Target, a bacterial DUF86 domain-containing protein: MSERGDASVIDRKILDAASKLGDPYKVLNDTLKSYLIKRIVELTQIIRRFEKKYGVNFKEFEGRNLLDQLGHTWEVEEDYYEWDRAVTELERLEEILMELV

Starting design, a 90-residue minibinder: SSIALQKAVKDLDADVEIMKAVLKKLRKYMAKGKEGAKRVKVYGFVAKKLAEMIREDYPKVKALGDKGDKDVNKLLKEAEEAIAAYEALQ

Computed backbone of the complex, before any changes:
Amino acid sequence: MSERGDASVIDRKILDAASKLGDPYKVLNDTLKSYLIKRIVELTQIIRRFEKKYGVNFKEFEGRNLLDQLGHTWEVEEDYYEWDRAVTELERLEEILMELV
Amino acid sequence: SSIALQKAVKDLDADVEIMKAVLKKLRKYMAKGKEGAKRVKVYGFVAKKLAEMIREDYPKVKALGDKGDKDVNKLLKEAEEAIAAYEALQ
């Protein structure tokens, strides 16, 4: 198993641009962290809106099969998928950010 | 009331609500000691971002709101308390 690709995986233009702002690896690390934090806040807002709308968290919504109990309307089905995507993505981004701290 | 005020109130109210939820998670992971340490760092960064958002949105509500509006005054007080709660964990 290769631990990493060769150095050409990193775009030299990105490194050169970051170097104009300071230590390029610190600049890129800080930028990635800022992006992850912004996305986590956005996803938390989305999830909270669904929690307020349905009165439960996503695991309870799924576990009680509320999609079917609420009549399986197109609105509830779209909410279910959007909510599921937000929860899944939030967990993924939290894990990525934990690797960087 | 103006559309601008309604948006500012909605934005600040959302920021405050999410900050309260984030601080609850932060305190939970702080109580776990070493097992929660990385999540304390993660939610510390998220709380810092929310504090920036509250500090940005608070003056918009204060500037646009009627000084006698009890709902606006309550929201402004809740925002102040959320920032204070965040700062107490620093």

The site was a largely helical surface of the target. Its nonpolar residues were I37, I40, V41, L90, L97, M98 and, in a loop, V101; its polar and charged residues were T44, Q45, R48, K52 and E94. The binder's second helix covered much of the nonpolar surface, while its first helix set E17 against target R48 and K52, and I18 against target T44 and Q45. All the complexes described here were computed, and the outcomes are predictions drawn from those models rather than measurements.

Each candidate carried one binder mutation and was compared with the current lead, initially the starting design.

K38D was predicted to destabilize the complex. Both lysine and aspartate touched target M98 from the second helix, so the contacts did not explain the result. Reversing the charge may have been unfavorable near a target helix bearing acidic residues such as E94.

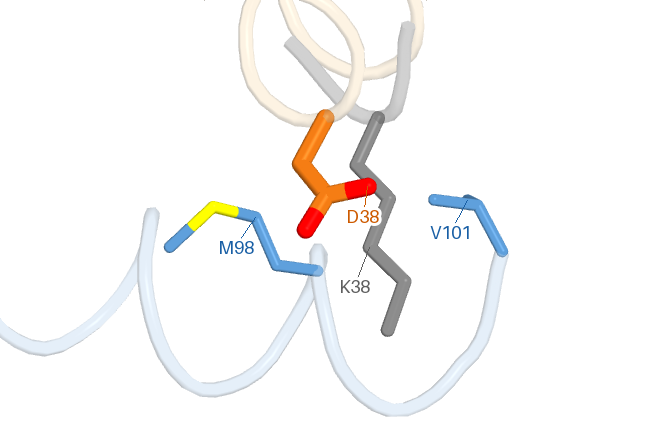
K38D beside target M98 and V101, with the old side chain in gray, the new one in orange and target residues in blue. These views use one predicted model apiece and draw its polar contacts as dashes; the discussion ignores those that don't recur across predictions.

I18Y, in the first helix, was expected to reduce affinity. Isoleucine had rested against target T44 and Q45, whereas tyrosine reached target I40, V41 and T44 and hydrogen-bonded to E94. The binder shifted, gaining contacts that included a salt bridge from its D13 to target R48, but losing the links from its E17, V42 and Y43 to target K52, L97 and E94, respectively. Making room for the ring probably cost more than the new contacts returned.

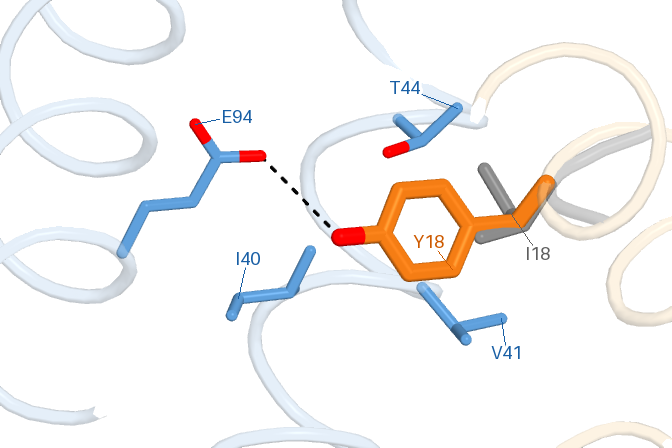
I18Y with target I40, V41, T44 and E94, the old binder overlaid on the new pose.

The M53V candidate was predicted to form a less stable complex. Methionine had extended from the second helix to target V41, while valine made no lasting contact with the target. The shorter, branched side chain apparently could not span the gap.

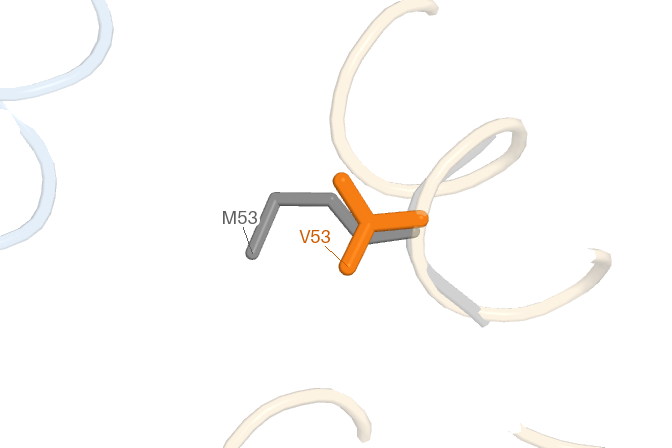
M53V, with the old binder overlaid on the new pose and no target residue close enough to draw.

F45L was expected to enhance affinity greatly, and this candidate became the current lead. Phenylalanine, in the second helix, had touched target I37 and V101; leucine kept only I37. Contacts alone did not account for so large a gain, though a smaller, more flexible nonpolar side chain may have fitted beside target I37 more easily than a rigid ring.

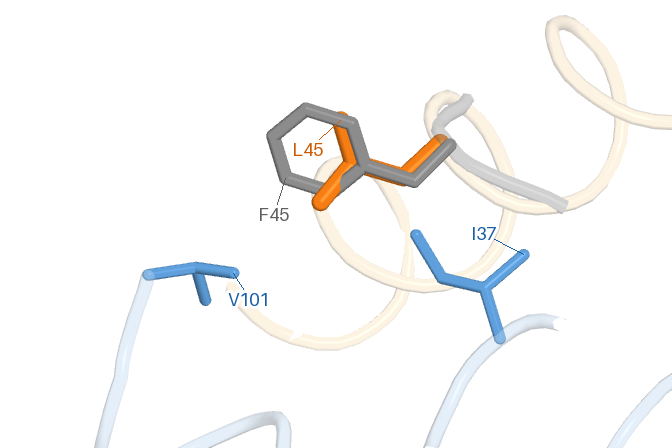
F45L with target I37 and V101.

Adding Y43W was predicted to stabilize the complex, making Y43W/F45L the current lead. Tyrosine, also in the second helix, had lain against target E94 and hydrogen-bonded to it. Tryptophan preserved both interactions and extended to target I40 and L90. Binder R39 also settled against target E94, while binder K25 lost its salt bridge to that residue. The indole plausibly suited this mixed surface because it combines a broad nonpolar face with a hydrogen-bond donor.

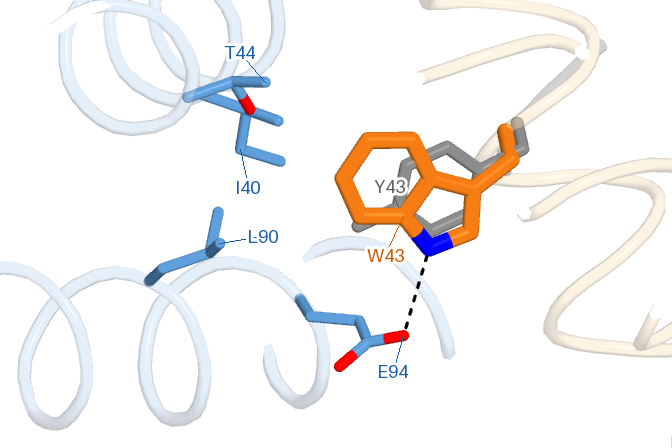
Y43W with target I40, T44, L90 and E94.

With V42L, affinity was expected to fall. Leucine retained valine's contacts from the second helix to target L97 and M98 and added E94. Around it, however, binder K38, R39 and W43 no longer nestled against target M98, E94 and L90, respectively. The extra bulk seems to have disturbed its neighbors.

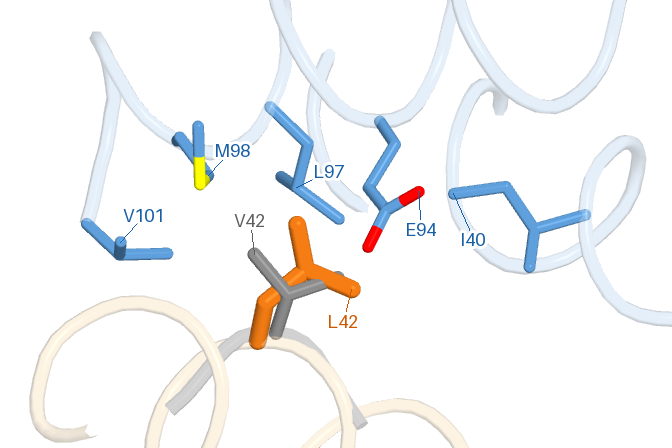
V42L among target I40, E94, L97, M98 and V101.

W43F was predicted to destabilize the complex. Phenylalanine still touched target E94, but it could not donate a hydrogen bond and did not reach target I40 or L90. Binder R39 also lost its contact and salt bridge with target E94. An aromatic ring alone was apparently insufficient here.

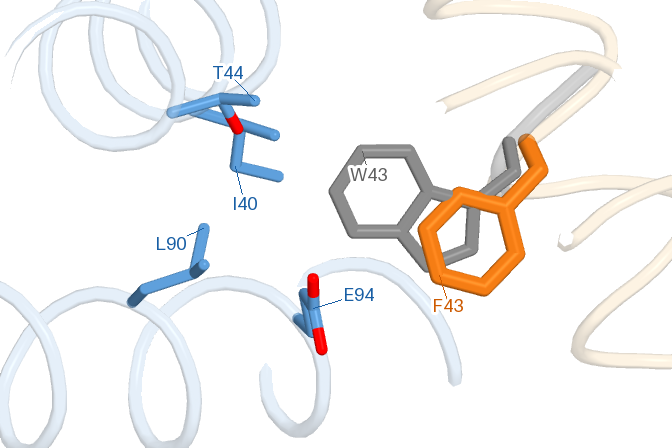
W43F with target I40, T44, L90 and E94.

Reduced affinity was expected for L50K, in the second helix. Lysine touched target V41 as leucine had, but binder M53 lost its hold on that valine. The likely costs were this lost contact and the placement of a charge beside a nonpolar surface.

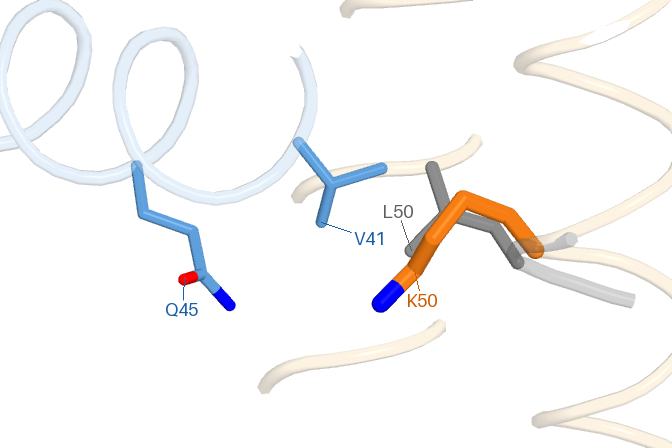
L50K with target V41 and Q45.

K49R left predicted affinity about the same and was not carried forward. Either side chain lay along target I37 from the second helix, and binder I18 gained a contact with target V41. Lysine and arginine both have a nonpolar stem beneath a charged tip, which may explain why they served equally.

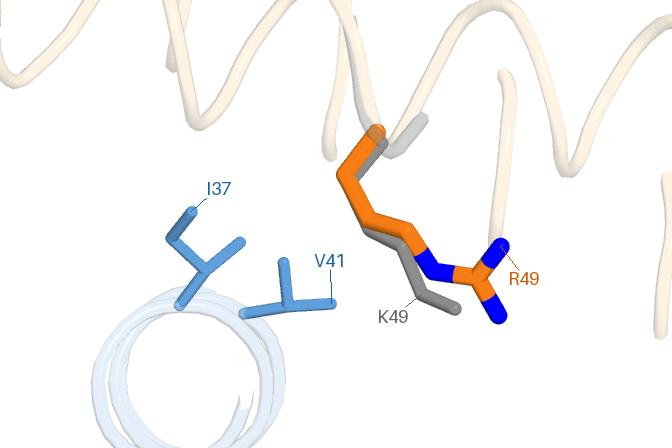
K49R with target I37 and V41.

For W43D, the prediction was a destabilized complex. Aspartate gave up tryptophan's contacts with target I40 and L90 and replaced the hydrogen bond to target E94 with a nearby, presumably repulsive, negative charge. Binder R39 no longer lay against that glutamate, and the return of binder K25's salt bridge to it did not compensate.

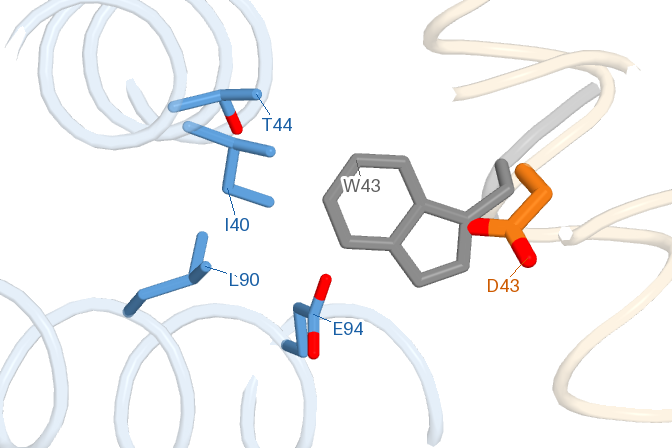
W43D with target I40, T44, L90 and E94.

V9A was expected to have little effect on affinity, so the current lead stood. Neither valine nor alanine at this first-helix position made a persistent contact with the target.

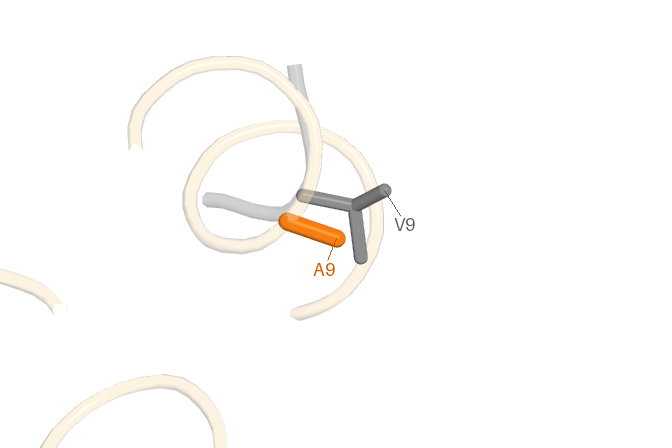
V9A, with no target residue close enough to draw.

The charge reversal E17K left the predicted stability of the complex essentially unchanged and was not kept. In the current lead, glutamate formed a salt bridge with target R48; lysine simply leaned against that arginine, while binder I18 picked up target V41. The bridge may have contributed little, as often happens when water competes for both charges, or the new contacts may have offset its loss.

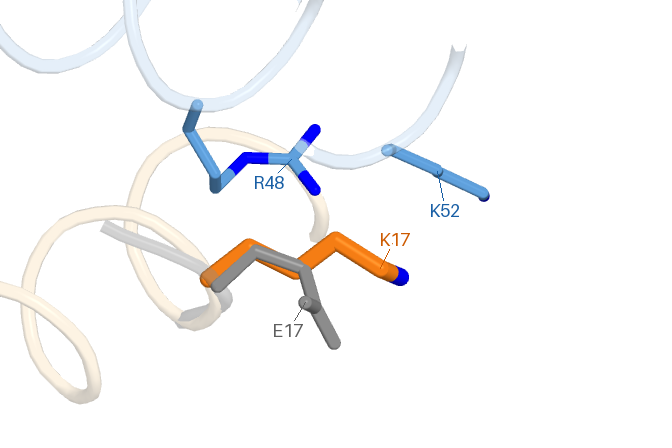
E17K with target R48 and K52.

R39W, in the second helix, was expected to reduce affinity. Arginine had touched target E94 and M98 and formed a salt bridge with the former. Tryptophan covered both and added target E95, but offered no positive charge. Binder W43 also lost its contact with target L90 and its hydrogen bond to target E94, suggesting that binder positions 39 and 43 worked together around this glutamate.

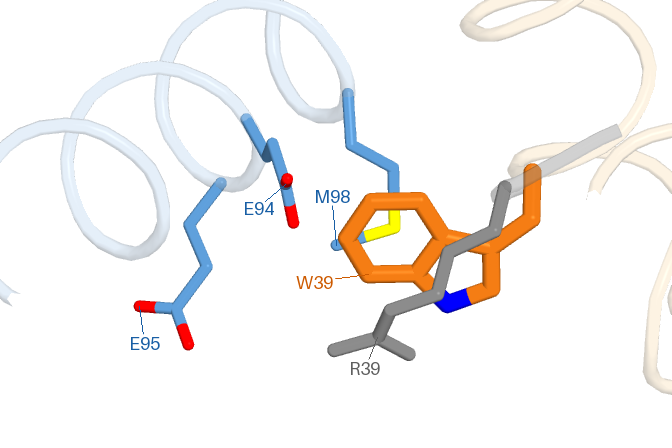
R39W with target E94, E95 and M98.

The reversion L45F was predicted to destabilize the complex. Phenylalanine kept the contact with target I37 and regained V101. The preference for leucine therefore held with binder W43 present, and again the contacts did not explain it: touching more of the target need not mean fitting it better.

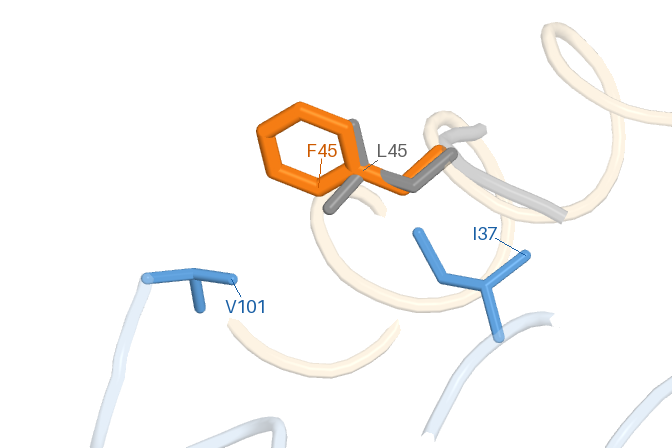
L45F with target I37 and V101.

No appreciable change in affinity was expected from K28L, and it was not retained. Neither side chain engaged the target consistently from this first-helix position, so the added nonpolar surface presumably had no partner there.

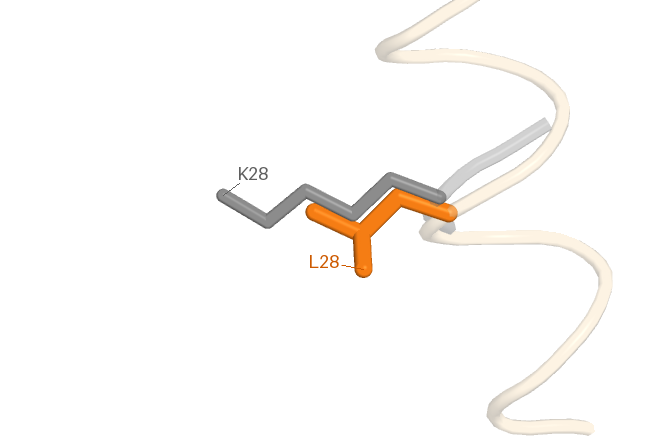
K28L, with no target residue near enough to show.

A14I was predicted to be roughly neutral for the complex, leaving the current lead in place. Alanine had only grazed target Q45 from the first helix, and isoleucine made fuller contact. Pressing more hydrocarbon against a polar glutamine apparently brought little benefit.

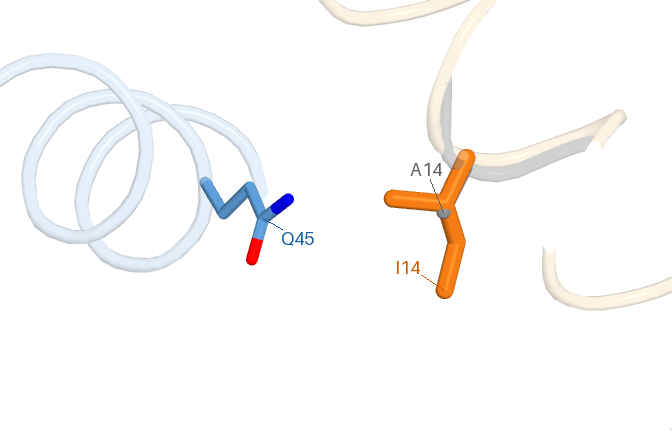
A14I with target Q45.

Affinity was expected to drop with W43G. Removing the side chain erased its interactions with target I40, L90 and E94. Binder K25 regained its salt bridge to target E94, while binder R39 ceased to rest against that residue. The loss of the indole probably drove the result, and glycine may also have loosened the helix.

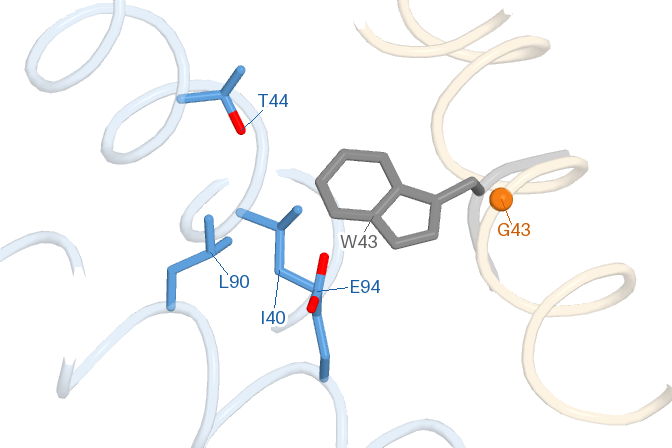
W43G with target I40, T44, L90 and E94.

R39K was predicted to leave the complex about as stable as before, and arginine stayed. Lysine reproduced the contacts with target E94 and M98, including the salt bridge to E94. Taken with R39W, this suggested that a long, positively charged side chain mattered more than which one it was.

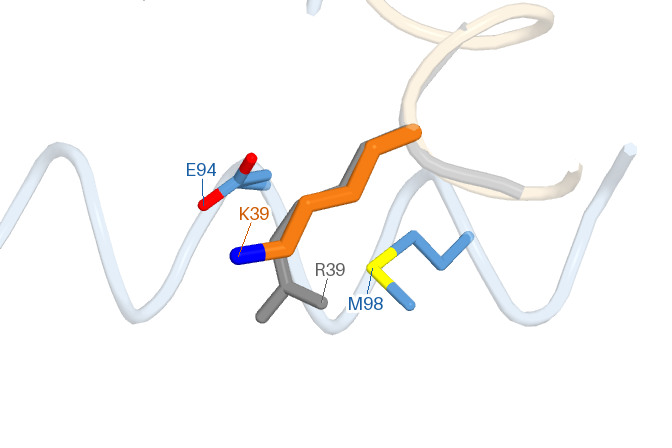
R39K with target E94 and M98.

I18A was expected to enhance affinity and joined the current lead. Isoleucine had touched target T44, Q45 and R48, whereas alanine kept only Q45. Nearby, binder A14 came to rest against target Q45, and binder D15 hydrogen-bonded to it. Binder K49 also reached target V41, though binder R39 retained only its salt bridge to target E94 and its contact with M98. A small side chain may have let its neighbors approach the target, consistent with the predicted penalty for the bulky tyrosine at this position.

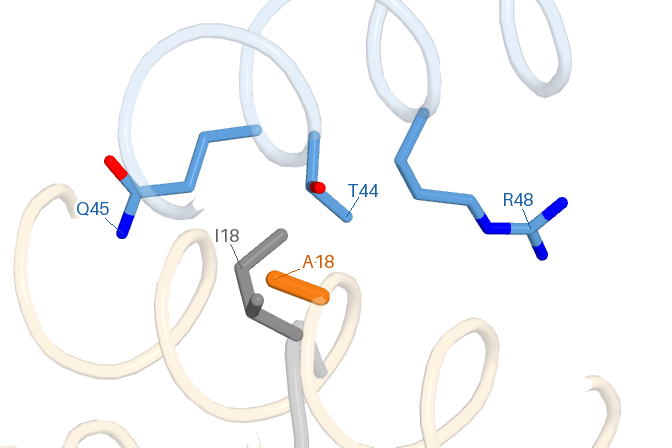
I18A with target T44, Q45 and R48.

The best design overall was I18A/Y43W/F45L. It was predicted to form a far more stable complex than the starting design, and its interface was modeled with confidence.

Final design: SSIALQKAVKDLDADVEAMKAVLKKLRKYMAKGKEGAKRVKVWGLVAKKLAEMIREDYPKVKALGDKGDKDVNKLLKEAEEAIAAYEALQ

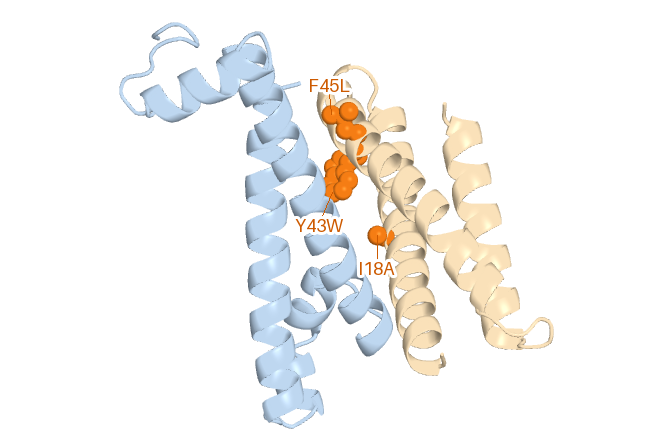
The whole final complex, with the target in pale blue, the binder in pale orange and the side chains of I18A/Y43W/F45L as orange spheres.

Against this target, the predictions favored an interface carried mainly by the binder's second helix, with nonpolar side chains of closely matched size. Binder V42 met target L97, M98 and V101, binder L45 met target I37, and binder L50 and M53 shared target V41. Binder V46 and K41 touched target I40 and V101, respectively, but were never varied. Around target E94, the models preferred tryptophan at binder position 43, donating a hydrogen bond while covering target I40 and L90, with arginine or lysine at binder position 39. Either basic residue also served at binder position 49. On the first helix, they favored a small residue at position 18, with binder A14 and D15 engaging target Q45, and tolerated the changes tried at positions 9, 14, 17 and 28.

The predictions argued against extra bulk at binder positions 18, 42 and 45, aspartate at 38, tryptophan at 39, lysine at 50, a shorter side chain at 53, and every alternative to tryptophan tried at 43.